# Substitutions in a minibinder against a flavin reductase family protein

The target was a flavin reductase family protein from Actinomycetes.

Target sequence: MEAPHVLEQHAPQRQPPPRRTPERQLSTQHALEQPALKEREFRNILGRFATGVVLVTAQTPGGPAGMAVNSFTSVSLDPPLVALCAAHTSTTWPAIRATGSFAVTILGGQHADLCRLFSEPGADRFAGRDWARSPSGHPLPADGVAWLECRLSAIHPAGDHELVIASVGEGAVTDTAEPLVFHAGRFRRLAA

Starting binder sequence: MIFEFIILEKGENFVKSVLKDEKGKEFPPVLSIDEDKTGEELEKEAREFAERYAKRYLEHLAKQ

Co-folded model of the target and the binder:
């Protein structure tokens, strides 16, 4: 069984090294002089940091779109801001980004199979279940723990990902069920 | 379209509610909980949230 230490985003295929923008920005200057962990070691270390899992969804002109993400965090209470990281190889994030608006659902412990479905290339992710809708019309799983409506605020390049900052408009807690956890490359549930 | 606001459960410091459309489809339930507020205060806030939700969703449908 293959068990990644960080939840993979869509189509995480081998990529050629990203083209760097030549730039006077200070961050890239330091990367050449620092020892780097090998990718597998880094994933193993990161996998010790337990996270929740969110489903990021939007209604786009091409239909509903969604992706499972564990690189999600709060950023600010006032104004209310959240962040997530999207891989440059994601085939879904460009469609969601183009809307400028999306929903984030904190998933429950029962949603491991939903996450696997949303990680499968070519899967018909929205078929076969009745999706709820946020006030703006974005798909929501009906049985999530909580949800937020988000609008893009800023995007920052970050290596092979981009860091997305989003403002939060509406949101609610929908169920008191335990959250889905991602740890050591596996979906877990909280113990009683 | 007509929406119905339904209280599913109410206690001293919480309210669980749901919004239904005219066909009986339920939107995700909302848990309103705050130990510094009464169930009556939380019910008022939940109804106001449901009204904003319904308004914004109708606006979304009108754009389709």

Every structure and effect described here was computed by prediction rather than measured.

## Design 1: E26->K

Next to the starting binder, the E26->K variant was predicted to bind the target far better. This binder loop position made no steady contact with the target as either glutamate or lysine. The substitution reversed a charge, but the contacts did not explain the gain. The variant became the baseline, the best design so far, on which further substitutions were made.

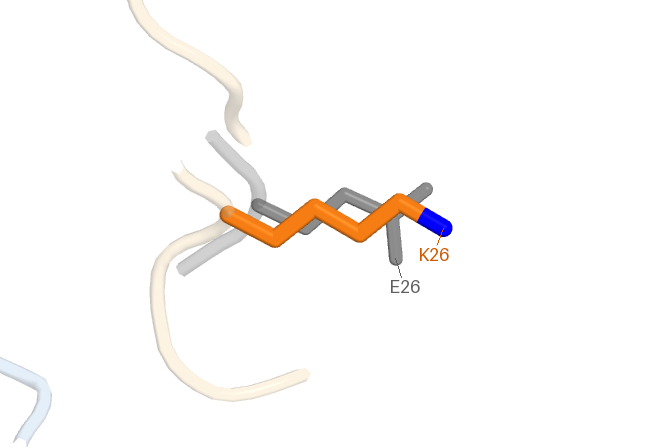
E26->K is shown with the old side chain in gray and the new in orange; target residues, blue in the close-ups, are too distant to be drawn here. Only one of the repeated predictions is pictured each time, with dashes for its possible hydrogen bonds; the discussion ignores those that don't recur across predictions.

## Design 2: L31->P + R52->E

When L31->P + R52->E was examined, predicted binding was greatly diminished. Binder L31, on the third strand, had formed a backbone hydrogen bond with target V173 and rested against V173 and T176. Binder R52, on the helix, had formed a salt bridge with target E170. The variant could not be placed reliably on the target. Proline lacks the backbone NH used in strand pairing, and glutamate would repel E170, so either could have been responsible. The baseline stayed.

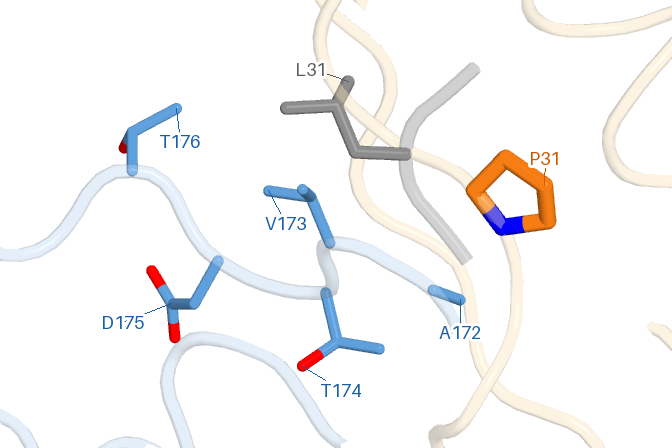
L31->P is shown beside target residues A172 through T176.

## Design 3: Y57->H

The Y57->H variant seemed, in the prediction, to bind much less strongly than the baseline. Binder Y57, on the helix, had lain against target R133, P135 and G137, with a backbone hydrogen bond to P135. With histidine, no dependable binding arrangement emerged, suggesting that the smaller, more polar ring covered this patch poorly. The substitution was dropped.

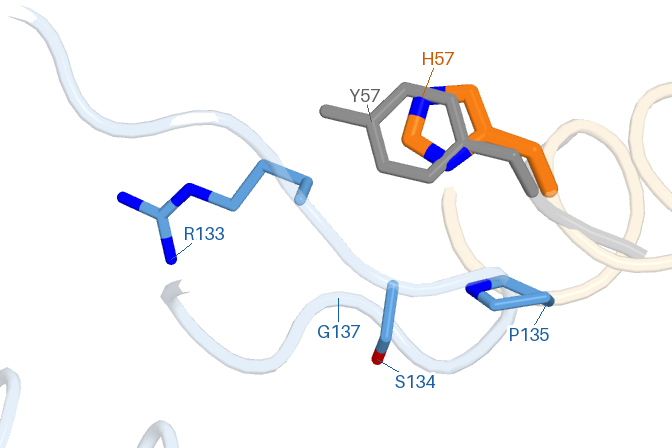
Y57->H is shown with target R133, S134, P135 and G137.

## Design 4: V30->M + Y57->D

The V30->M + Y57->D variant was expected to bind far less tightly than the baseline. Binder V30, on the third strand, had touched target A172. Methionine put a longer chain there, while aspartate replaced the broad ring at binder position 57 with a short, charged group. The complex became uncertain, and the two effects could not be separated. Neither substitution was kept.

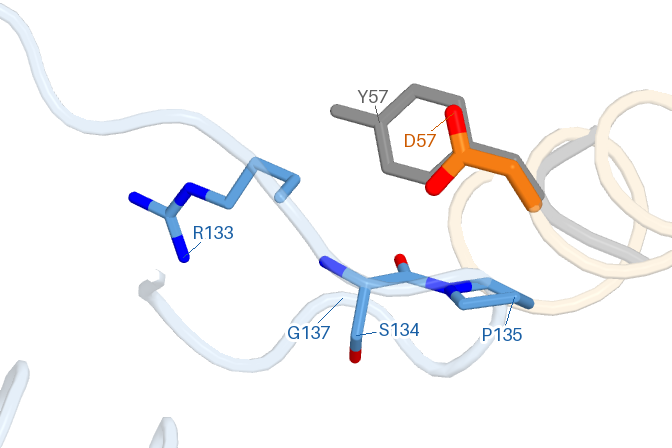
Y57->D is shown near target R133, P135 and G137, with the variant overlaid on the baseline's pose.

## Design 5: K16->F + Y53->F

Compared with the baseline, K16->F + Y53->F was predicted to bind far worse. Binder K16, on the second strand, had only grazed target T174 and D175. Binder Y53, on the helix, had nestled against target S134, P135 and W147 and hydrogen-bonded to the R133 backbone. The pair removed a positive charge and a hydroxyl, but without a trustworthy model of the complex, the cause remained open. The baseline stood.

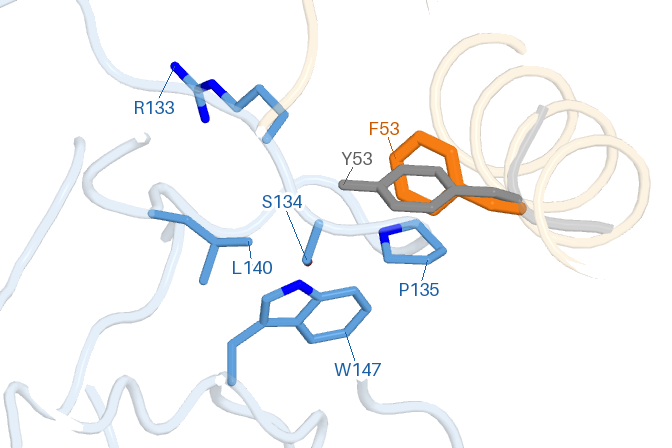
Y53->F is shown near target R133, P135 and W147, with the variant overlaid on the baseline's pose.

## Design 6: P29->Q + R56->A

With P29->Q + R56->A, computed binding fell sharply. Binder P29, in a loop, had brushed target A142, V173 and T174. Binder R56, on the helix, had contacted target P135, hydrogen-bonded to S136 and formed a salt bridge with E149. No clear placement was found for the variant. Alanine could not supply those polar interactions, and losing proline may have loosened the loop. Both substitutions were discarded.

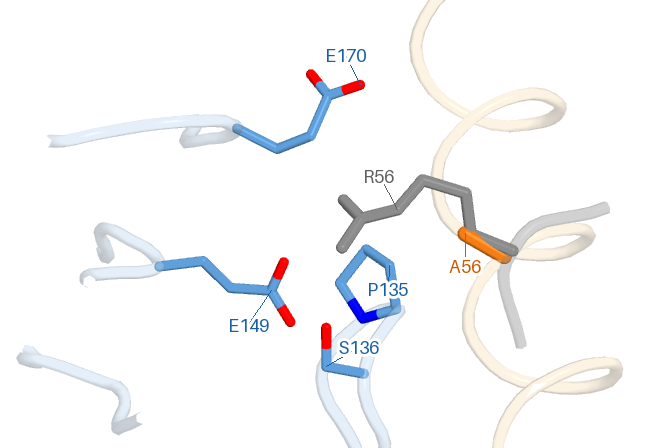
R56->A is shown near target P135, S136, E149 and E170, with the variant overlaid on the baseline's pose.

## Design 7: F49->H + Y57->F

The modelled F49->H + Y57->F variant appeared to bind much less strongly than the baseline. Binder F49, on the helix, had covered target W147, E170, G171 and A172, a largely nonpolar surface that histidine probably suited less well. Binder position 57 kept its ring but lost its hydroxyl. The variant's position on the target was unresolved, and neither substitution could be blamed alone. The baseline was retained.

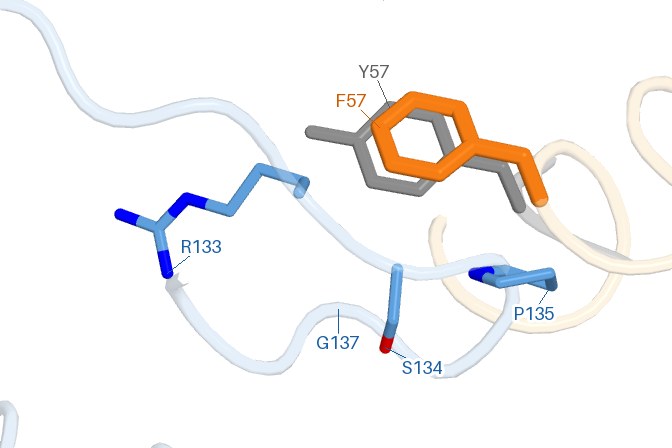
Y57->F is shown with target R133, S134, P135 and G137.

## Design 8: P29->M + L31->F

Predicted binding of P29->M + L31->F was far less tight than the baseline's, and no convincing complex formed. Methionine removed the rigidity of binder P29, which had touched the target only lightly. Phenylalanine at binder position 31 could in principle still pair with the target V173 backbone, but its ring may have been too bulky beside V173 and T176. The pair was set aside.

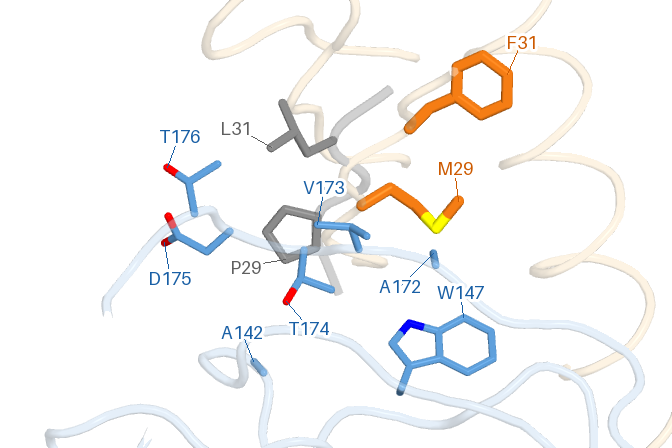
P29->M + L31->F is shown near target A142, W147, V173 and T176, with the variant overlaid on the baseline's pose.

## Design 9: F27->Y + Y53->I

Against the baseline, F27->Y + Y53->I was predicted to bind worse. Binder loop residue F27 had skimmed target R133, whereas tyrosine made no lasting contact. Binder I53 touched target P135 and E170, giving up the tyrosine's contacts with R133, S134 and W147.

Neighboring interactions shifted too. Binder Y57 gained contact with target S134 and a hydrogen bond to the R133 backbone, but lost its backbone bond to P135. Binder R56 gained a salt bridge to target E170, and binder F49 lost contact with target W147. Poorer coverage of that tryptophan plausibly contributed. Neither substitution was carried forward.

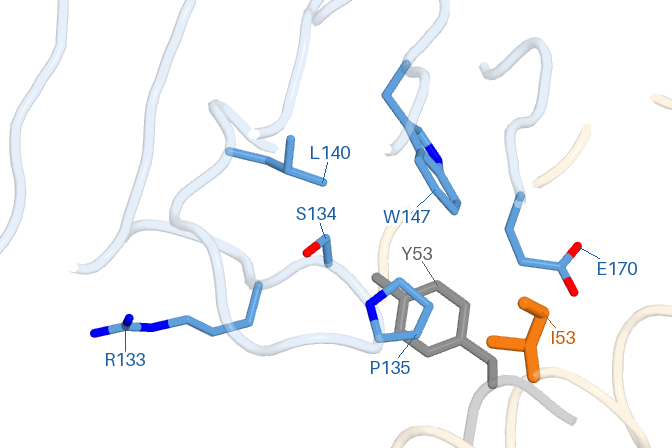
Y53->I is shown with target R133, S134, P135, W147 and E170.

## Design 10: R52->G

On testing R52->G, predicted binding was diminished. The binder's salt bridge from position 52 to target E170 disappeared, and glycine made no steady contact. Binder R56 picked up a salt bridge with E170, and binder L31 reached target D175, but these evidently did not compensate. Glycine may also have destabilized the helix. The baseline kept R52.

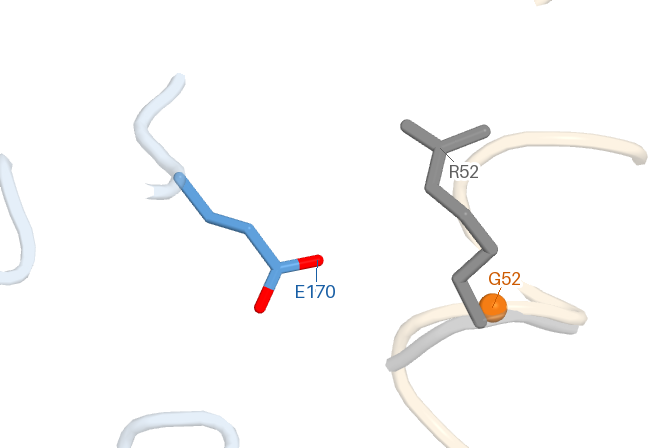
R52->G is shown beside target E170.

## Design 11: L31->G + R56->K

The L31->G + R56->K variant seemed to bind much less strongly than the baseline, and its modelled placement was unreliable. Glycine removed the binder side chain that had lain against target V173 and T176 and probably made the strand more flexible. Lysine preserved the charge at binder position 56, near target E149, with less reach and hydrogen-bonding capacity than arginine. The baseline was unchanged.

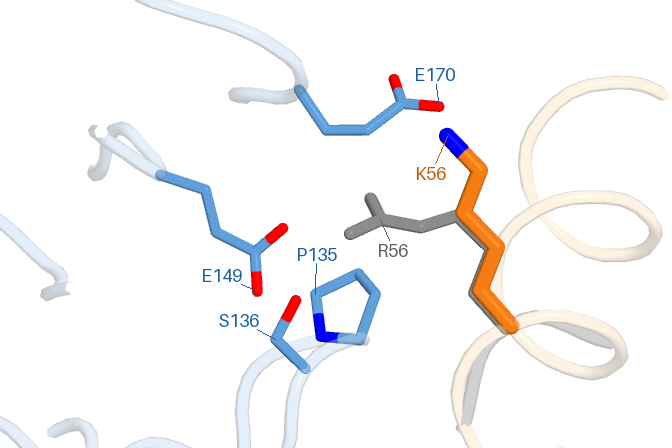
R56->K is shown near target P135, S136, E149 and E170, with the variant overlaid on the baseline's pose.

## Design 12: Y53->F

The Y53->F variant was computed to bind less tightly than the baseline. The binder's ring still met target S134, P135 and W147, but the hydrogen bond to the R133 backbone was gone. Although binder L31 gained contact with target D175, the hydroxyl appeared to be worth keeping in this setting. Tyrosine stayed.

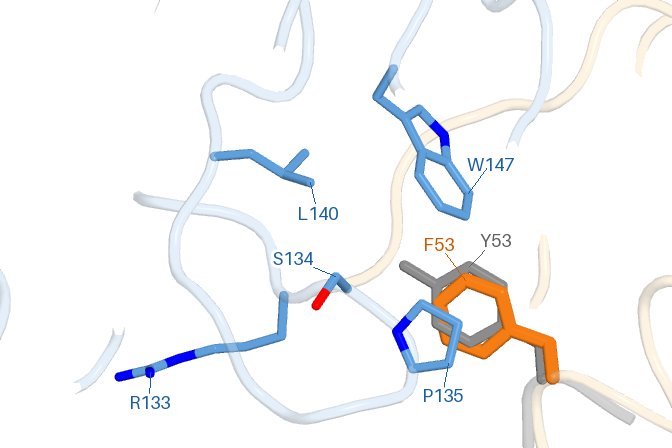
Y53->F is shown with target R133, S134, P135, L140 and W147.

## Design 13: V30->T + R56->K

Next to the baseline, V30->T + R56->K was predicted to bind better. Binder T30 only brushed target A172 and V173, where valine had sat against A172. Binder K56 kept contact with target P135 but exchanged arginine's bonds to S136 and E149 for a salt bridge with E170. Binder L31 also reached target D175.

Threonine suits strands, and lysine still complemented the acidic patch, but neither could be credited alone. The result did suggest that L31->G had been the main problem in design 11. This variant became the baseline.

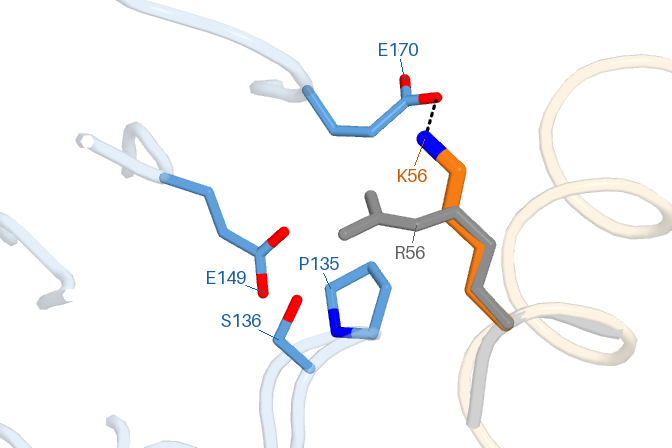
R56->K is shown with target P135, S136, E149 and E170.

## Design 14: Y57->H

When Y57->H was examined on the new baseline, predicted binding dropped steeply. Binder H57 preserved the backbone hydrogen bond with target P135 but lost tyrosine's close fit against R133 and P135. Binder L31 also lost contact with target D175. As in design 3, the larger ring seemed important, and the backbone bond alone was apparently insufficient. Y57 was retained.

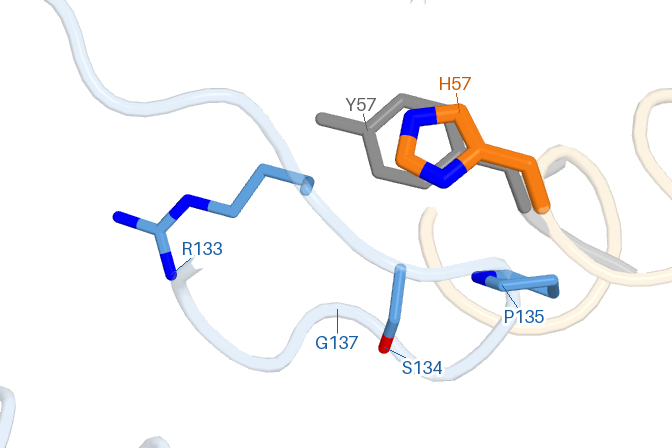
Y57->H is shown beside target R133, S134, P135 and G137.

## Design 15: Y53->F + Y57->H

The Y53->F + Y57->H variant appeared, by computation, to bind much less strongly than the baseline. Binder F53 kept the ring contacts with target S134, P135 and W147. Binder H57 touched target P135 and hydrogen-bonded to its backbone. Neither engaged target R133 any longer, which may have mattered, and Y57->H alone had already caused a large predicted loss. The pair was not kept.

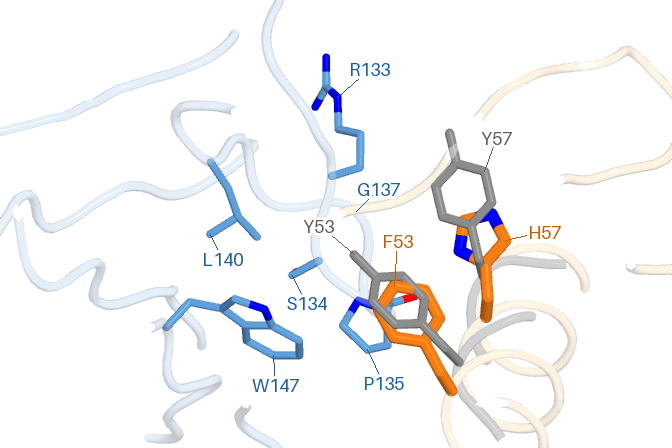
Y53->F + Y57->H is shown with target R133, S134, P135, G137 and W147.

## Design 16: Y53->F + H60->K

Y53->F + H60->K was expected to bind far less tightly than the baseline. Binder H60, on the helix, had contacted target S136 and G137 and hydrogen-bonded to the S136 backbone, while lysine merely touched S136. Binder F53 again lacked the bond to target R133. Elsewhere, binder Y57 lost contact with R133, and binder P28 gained contact with target L140. The helix's hold on this target loop probably suffered from the combined losses. The baseline remained.

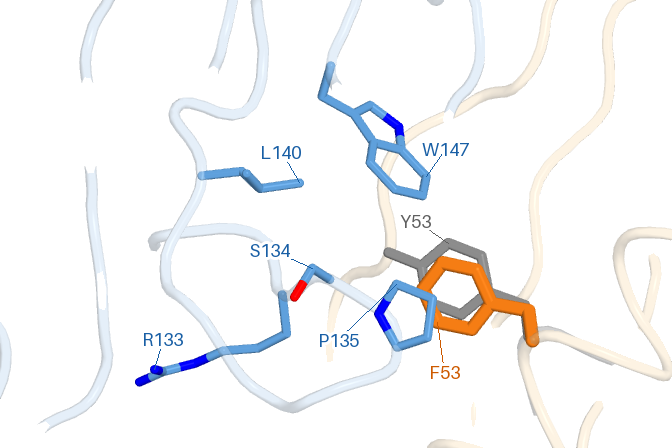
Y53->F is shown among target R133, S134, P135, L140 and W147.

## Design 17: L31->F + K56->I

Relative to the baseline, L31->F + K56->I was predicted to bind far worse, with no credible arrangement on the target. Binder L31 had fitted against target V173, D175 and T176, where phenylalanine may again have been too large. Isoleucine at binder position 56 could not replace lysine's salt bridge to target E170. Both substitutions were dropped.

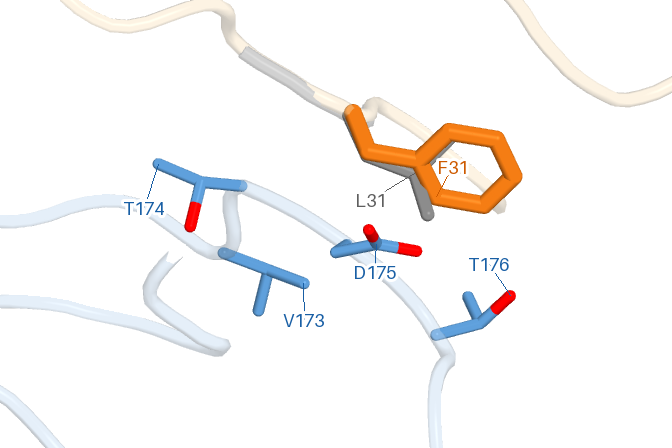
L31->F is shown with target V173, T174, D175 and T176.

## Design 18: K25->D + Y53->F

With K25->D + Y53->F, predicted binding was greatly enhanced. Binder loop residue K25, hydrogen-bonded to the target W131 backbone in the starting design, by now only grazed that residue, and aspartate made no steady contact. Binder F53 kept its ring contacts but lost the bond to target R133. The notable change was at binder K26, which now lay against target D130 and A132 and formed a salt bridge with D130, while binder P28 left A132.

Because Y53->F alone had lowered predicted binding on an earlier baseline, K25->D may have driven the gain by repositioning the loop, although it was never tested alone. Both substitutions were kept.

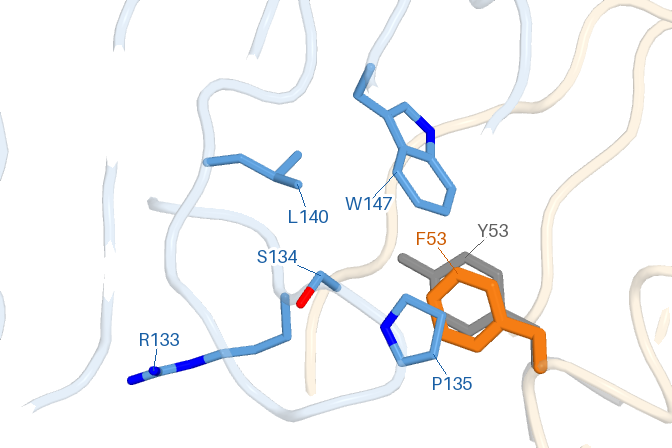
Y53->F is shown next to target R133, S134, P135, L140 and W147.

## The final design

Design 18 was the best overall, carrying K25->D + E26->K + V30->T + Y53->F + R56->K. It had a confidently modelled interface and was predicted to bind far better than the starting binder.

Final binder sequence: MIFEFIILEKGENFVKSVLKDEKGDKFPPTLSIDEDKTGEELEKEAREFAERFAKKYLEHLAKQ

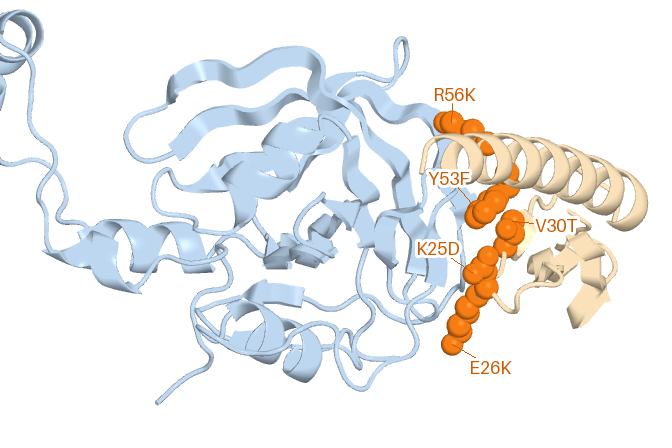
The final complex is shown with the target in pale blue, the binder in pale orange and the side chains that differ from the start as orange spheres.

## What the predictions favored

Along the binder's helix, the predictions favored aromatic rings: F49 over target W147, G171 and A172, a ring at position 53 over S134, P135 and W147, and Y57 against R133. The hydroxyl at position 53 helped when tested alone but was dispensable alongside D25. Binder H60 anchored the helix at target S136 and G137. Positive side chains at binder positions 52 and 56 suited the target's acidic patch, with R52 pairing with E170 and K56, in the final model, with E149.

On the binder's third strand, the predictions favored leucine at position 31, its backbone paired with target V173. In the preceding loop, they favored D25 with K26, the lysine reaching target D130, while binder F27, P28 and P29 rested against target R133, L140 and A142, respectively.

The clearest things to avoid were histidine at binder position 57 and glycine at 52. Replacing binder P29, L31, F49 or H60, or removing the charge at 56, also accompanied large predicted losses, though only in paired substitutions that left the individual causes uncertain.